Engineer: The target is a core-binding (CB) domain-containing protein from Actinomycetes: MQLLNLDKITLGMPGAWAGFLRDWDRTLRAGNYPETTRYNYLLAVAQLARYLGDRGPGGEEGTQDPVNVTKPQIEAFQAWMISSRSASTAVNKHKAMQQFFKWLAVDEGEIDRSPMEHVKQPRTSQKL

The starting nanobody, numbered sequentially along its chain, is: EVQLVESGGGVVQPGRSLRLSCAASGFSFDKYNMHWVRQAPGKGLEWIGNIQVVDFAAYNPSLKSLVTISRDDSTNTLYLQMNSLRAEDTAIYYCARGPAFGGNSGNPGKLQSWGKGTLVTVSS

Here is the predicted structure of the unmutated complex.
Amino acid sequence: MQLLNLDKITLGMPGAWAGFLRDWDRTLRAGNYPETTRYNYLLAVAQLARYLGDRGPGGEEGTQDPVNVTKPQIEAFQAWMISSRSASTAVNKHKAMQQFFKWLAVDEGEIDRSPMEHVKQPRTSQKL
Amino acid sequence: EVQLVESGGGVVQPGRSLRLSCAASGFSFDKYNMHWVRQAPGKGLEWIGNIQVVDFAAYNPSLKSLVTISRDDSTNTLYLQMNSLRAEDTAIYYCARGPAFGGNSGNPGKLQSWGKGTLVTVSS
Repeated sequence: MQLLNLDKITLGMPGAWAGFLRDWDRTLRAGNYPETTRYNYLLAVAQLARYLGDRGPGGEEGTQDPVNVTKPQIEAFQAWMISSRSASTAVNKHKAMQQFFKWLAVDEGEIDRSPMEHVKQPRTSQKL
Repeated sequence: EVQLVESGGGVVQPGRSLRLSCAASGFSFDKYNMHWVRQAPGKGLEWIGNIQVVDFAAYNPSLKSLVTISRDDSTNTLYLQMNSLRAEDTAIYYCARGPAFGGNSGNPGKLQSWGKGTLVTVSS
């Protein structure tokens, strides 16, 4: 069974979120990204959408449409990922979100500026 | 009808590990986020964590080093692994069904269906 199941990743998601994730997957496939990279990218952005759908800390403006996602919402999600999982998980989600919102701003022109522009990557603990 | 049946509770000594199971029926288990919640005697509900349909788990920050949640969609079973149990972990442990979308913020008030719970007592 394939790792990437886009219907499962987008299950129950608002239409704008699901639509952009489908378009992004097409762009990533056209760029010859491996399935594992596409899966991790799409899953991370879907996790942001699901977090915002929960009315998590920081409000809900991005809940229905990724074009309305704000820096504080991304920072709240990043902090939640650190506290509920780990800093290294949050770094992986941060990198995926950077690519998605860059694509949304630069390639698709749906937003003027990425909300990731001034979001810092999480610091990680010492490995020792 | 939606049914969630927890099992695996009982009396355990401090420092031991315990795995709880939740057997689900009456719905398409593989389409729902699933949660564990506990309630210690005289206390309110405490969210333990969840696991999403895409097999991604998140945990209450105060418990994340002690617990692991997993699911087996082929047997419609949710699991909670608990390690290094302490007396303060004595509680009734519930599994609960979350919505297909959402349920990642740790708010047990948004959970839809609940099991009857299984009692875990950590005592020497």

Analyst: All structures and binding outcomes here are predicted, not measured.

Engineer: What does the first step, S105R+G106A, do?

Analyst: It ranks about level with the start, which remains our reference, the best design so far. In CDR3, R105 keeps serine's backbone hydrogen bond to target D54, adds a salt bridge to it, and reaches target Y51 and W80. A106 just grazes W80. These extra contacts bring no clear predicted gain.

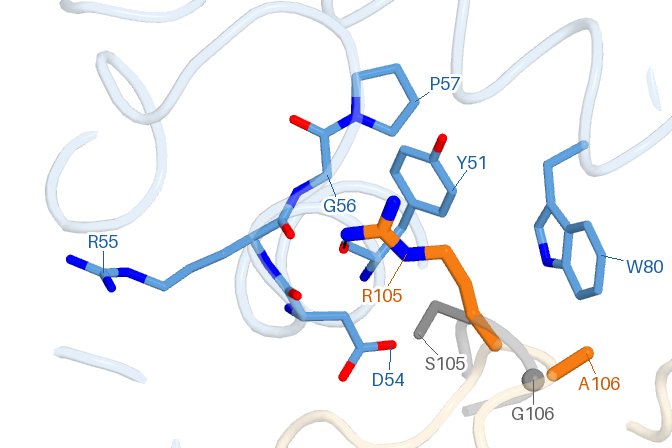
S105R+G106A near target Y51, D54 and W80, with old side chains gray, new ones orange and target residues blue. The close-ups each come from a single predicted structure, whose polar contacts are dashed; a bond that most other predictions lack is treated as absent in the text.

Engineer: And A100W+G106V, in the same loop?

Analyst: That ranks far lower. A100 has a backbone hydrogen bond to target R50, but the variant cannot be placed reliably on the target. The larger side chains may crowd the loop, though either change could be responsible.

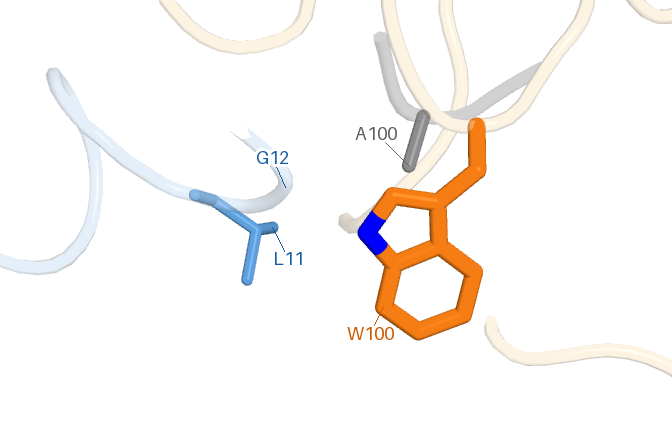
A100W beside target L11 and G12.

Engineer: How about Q52L+F56I in CDR2?

Analyst: It is computed to be strongly unfavorable, again without a dependable binding geometry. Q52 only brushes target Q47 and R50, whereas F56 lies against target Q47, M81, R85, T89 and K93. Losing that broad ring is the likelier cause, but this step doesn't isolate it.

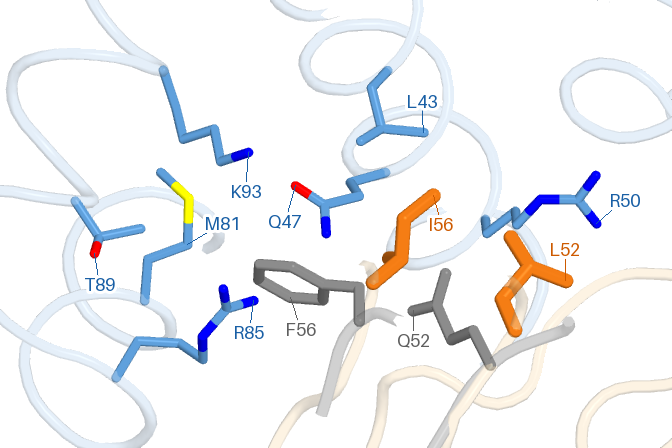
Q52L+F56I with target Q47, R50, M81 and R85.

Engineer: What happens with D30W+A57Q?

Analyst: The ranking is essentially unchanged, so neither is kept. In CDR1, position 30 trades a glancing contact with target K8 for one with L11. In CDR2, position 57 bonds to target R85 through its backbone, which glutamine does just as alanine does.

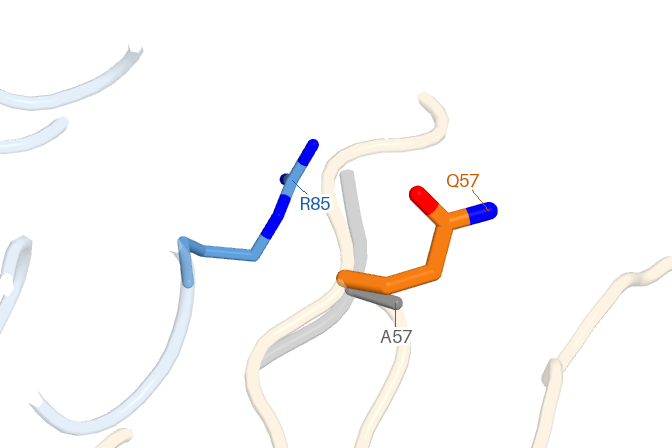
A57Q next to target R85.

Engineer: And Y59S+F101N?

Analyst: It comes out far behind in the prediction, with no trustworthy placement. In the reference, Y59 in CDR2 pairs backbone to backbone with target S84, while F101 in CDR3 covers the target's G12, M13 and P14 loop and helical A49, R50 and G53. Replacing both rings with small polar groups plausibly removes too much packing surface.

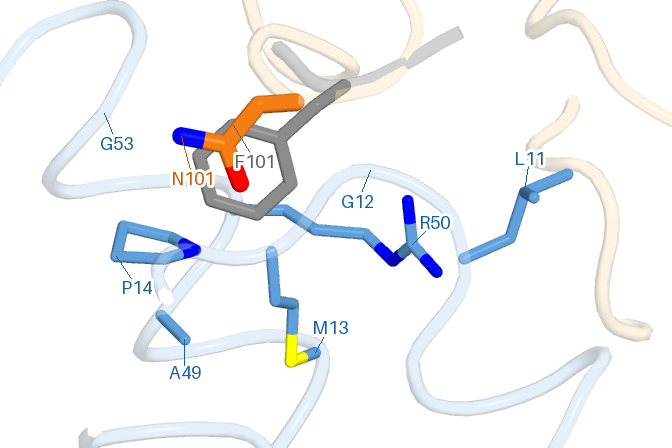
F101N among target G12, M13, P14, A49 and R50.

Engineer: What about F56Y+F101M?

Analyst: That pair ranks worse. Y56 keeps target Q47, M81 and R85 but loses T89 and K93, and flexible M101 no longer reaches target G53. Packing thins at both sites, so either may contribute.

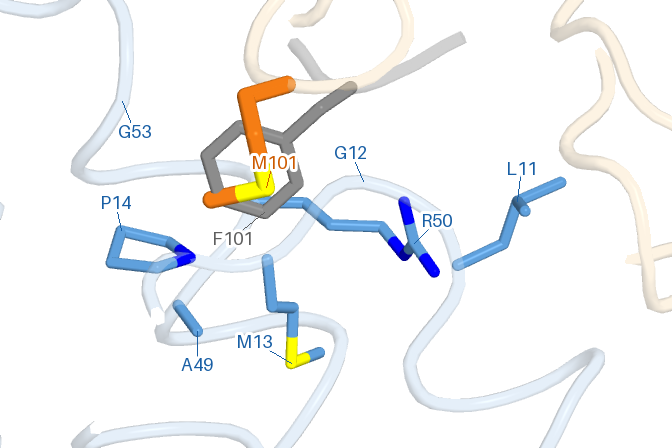
F101M with target G12, M13, P14, R50 and G53.

Engineer: How does V54T+S105F fare?

Analyst: It ranks far higher and becomes the reference. In CDR2, T54 is close to valine in shape and stays against target I9 and L43. F105 gives up serine's contacts with target D54 to lie against Y51, P57 and W80. Those ring-bearing residues should suit phenylalanine, though the credit belongs to both changes together.

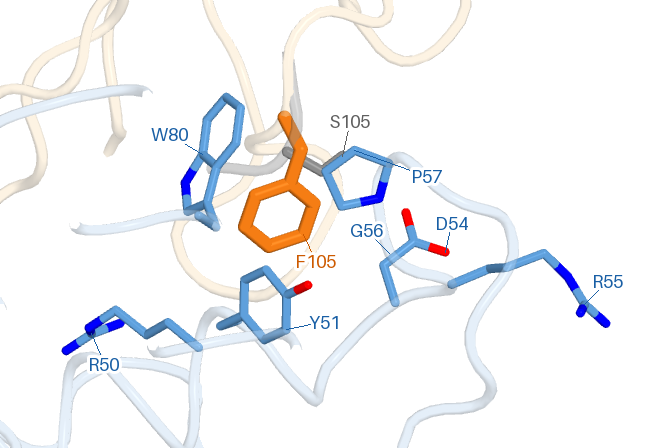
S105F near target Y51, D54, P57 and W80.

Engineer: What does F101Y do on that background?

Analyst: It is computed to be favorable and is carried forward. The ring keeps phenylalanine's packing partners and adds hydrogen bonds to the backbone of target A49 and T63, which may explain the gain. Elsewhere, binder Q52, T54 and F105 pick up contacts with target R50, K8 and R55, respectively.

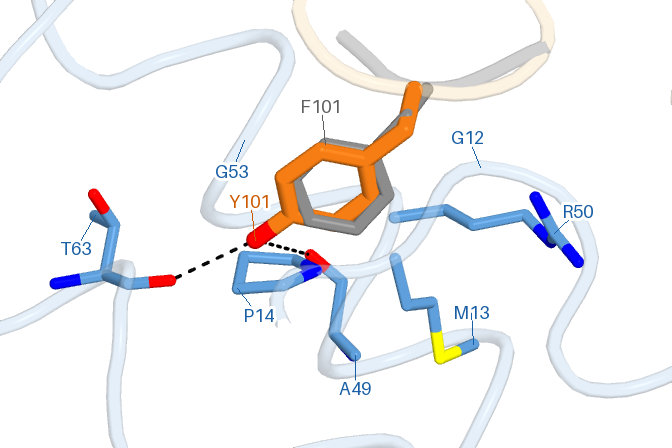
F101Y with target P14, A49, R50 and T63.

Engineer: And A58F+G98S?

Analyst: This one ranks better, so both changes join the reference. In CDR2, A58 touches target W80, and F58 extends that to M81, while Q52 loses its packing against target R50. Fuller coverage of a hydrophobic patch is a reasonable explanation. Position 98 in CDR3 has no consistent target contact either way, but could affect the loop's shape.

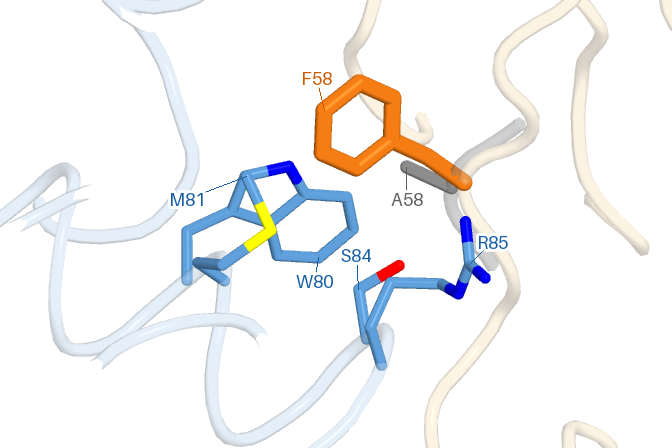
A58F beside target W80, M81, S84 and R85.

Engineer: What comes of Y101F+N104D?

Analyst: It roughly ties, and the reference stands. F101 covers the same patch as tyrosine, plus target A49 and T63, and D104 only skims target D54. The earlier Y101 hydrogen bonds are absent from the current reference's model, so they may not be a stable feature.

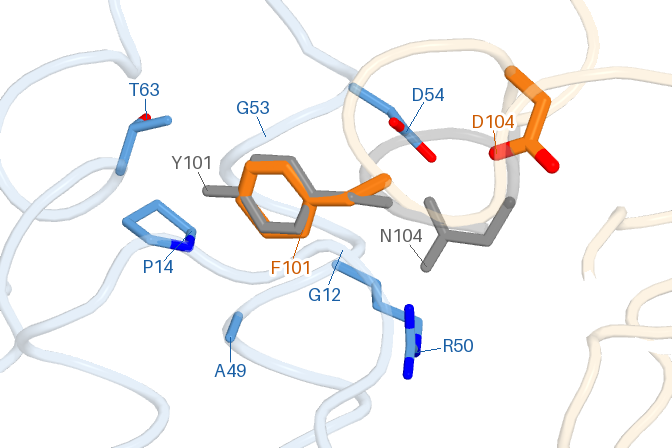
Y101F+N104D near target P14, R50, D54 and T63.

Engineer: How about A57Y+Y101L?

Analyst: The prediction puts it behind. Y57 adds packing and another hydrogen bond to target R85, but L101 loses target P14 and G53. Leucine may fit that surface less well than a flat ring, although contacts also shift around binder Y59, and neither change is tested alone.

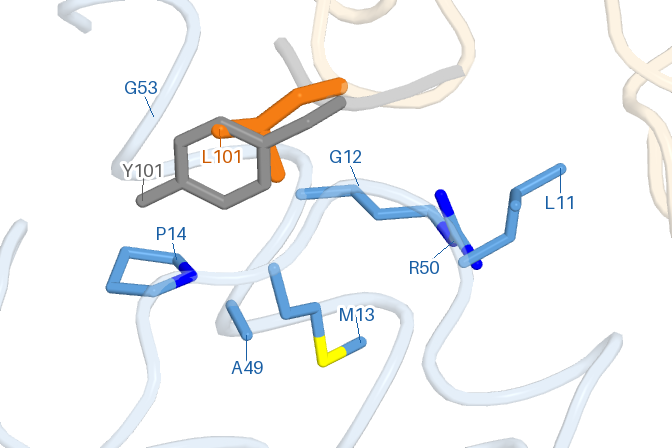
Y101L among target G12, M13, P14, R50 and G53.

Engineer: And Y59Q by itself?

Analyst: It ranks lower. Glutamine preserves the backbone hydrogen bond to target S84 but loses the packing against R85. Aromatic rings sit well against arginine, so the side chain probably matters here as well as the backbone.

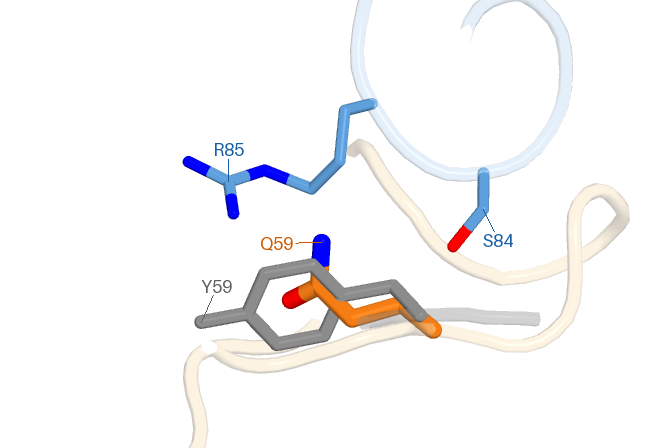
Y59Q next to target S84 and R85.

Engineer: What does T54K do?

Analyst: It ranks far worse. Lysine still touches target K8, I9 and L43 and adds Y39, while binder V53 loses target L11. Those contacts alone hardly explain so large a drop. A long, positive side chain is probably costly beside hydrophobic residues and the target's own positive K8.

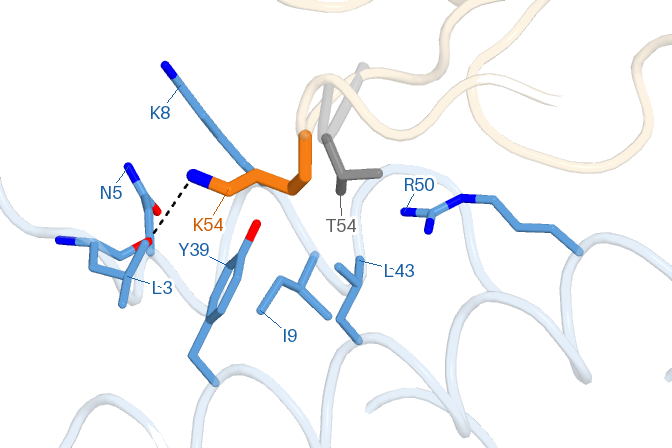
T54K with target K8, I9, Y39 and L43.

Engineer: And F56L+Y59F?

Analyst: That is computed to be unfavorable. L56 touches target L43 and Q47, leaving M81, R85 and K93. F59 loses its bond to target S84 and its packing on R85, making only faint contacts. New interactions elsewhere, including a salt bridge from binder D73 to target K8, apparently don't compensate.

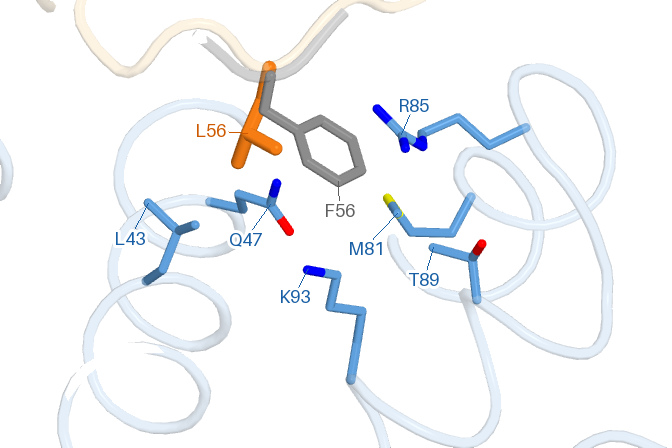
F56L among target L43, Q47, M81, R85 and K93.

Engineer: What about D30W+Y101D?

Analyst: It comes out about even and isn't adopted. W30 exchanges a salt bridge and backbone bond with target K8 for packing on L11, while binder D73 pairs with K8 instead. D101 scarcely reaches target G12 and G53. The contacts don't explain why losing so much ring packing is tolerated, unless the new interactions offset it.

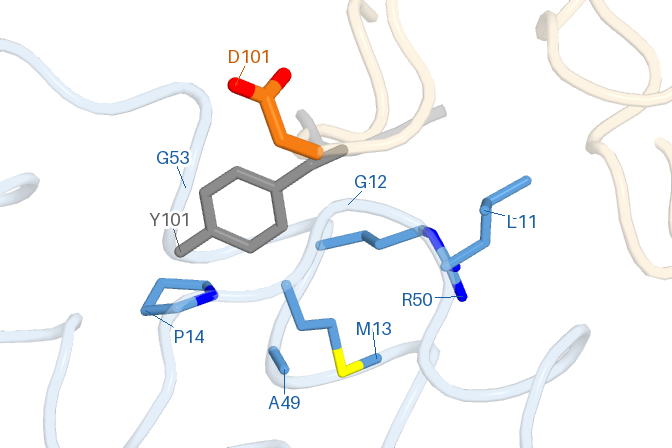
Y101D near target G12, P14, R50 and G53.

Engineer: How does F56Q fare?

Analyst: It ranks lower than the reference. Glutamine hydrogen bonds to target Q47 and touches L43, but gives up M81, R85 and K93. Binder Y59 also loses target S84 and R85. This suggests the phenyl ring both fills its own site and helps seat the neighboring stretch of CDR2.

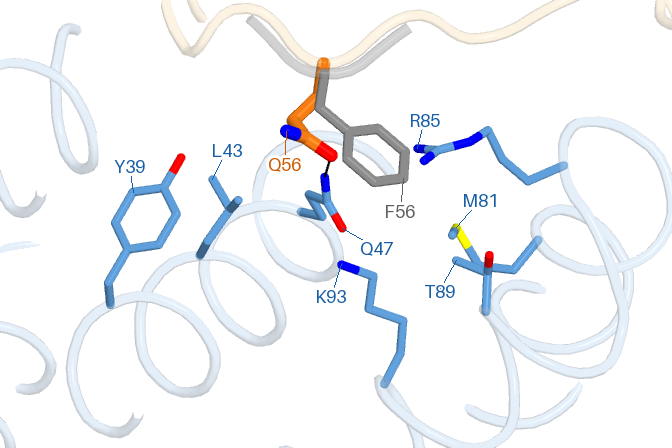
F56Q with target L43, Q47, M81, R85 and K93.

Engineer: Which design is best overall?

Analyst: The one carrying V54T+A58F+G98S+F101Y+S105F, which ranks far above the start and has a confidently predicted interface: EVQLVESGGGVVQPGRSLRLSCAASGFSFDKYNMHWVRQAPGKGLEWIGNIQVTDFAFYNPSLKSLVTISRDDSTNTLYLQMNSLRAEDTAIYYCARSPAYGGNFGNPGKLQSWGKGTLVTVSS

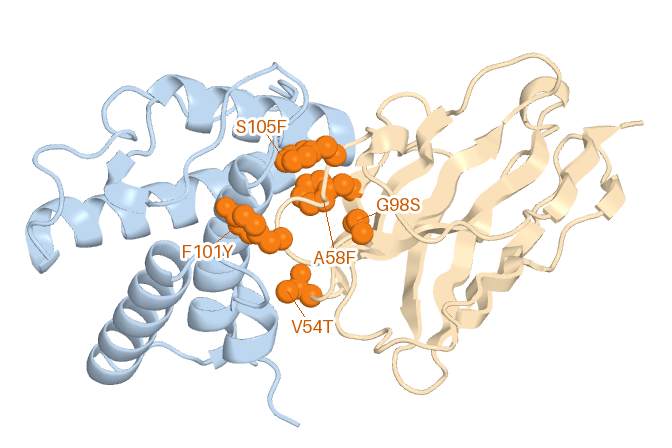
The whole final complex, with the target pale blue, the binder pale orange and side chains that differ from the start as orange spheres.

Engineer: So what does this target want from a binder?

Analyst: The predictions favor aromatic packing from CDR2 and CDR3. Single changes support binder F56 against target Q47, M81, R85 and K93, and Y59 against target R85. F58 on target W80 and M81 and F105 on target Y51 also appear suitable, though each arrives with a partner change. Tyrosine is favored at binder 101, over the target's G12 to P14 loop, but two paired ties suggest it is replaceable. Binder 54 suits a compact, uncharged side chain such as threonine.

Around these, the backbones of binder A57, Y59 and A100 bond to target R85, S84 and R50. Framework W47 and P61 rest on target W80, and framework K64 bonds to the target backbone nearby. Binder D30 and K110 form salt bridges with target K8 and D54.

The predictions argue against lysine at binder 54, replacing F56, removing the ring at 59, and enlarging 100 and 106 together. They also show that an added hydrogen bond or salt bridge need not raise a design's rank.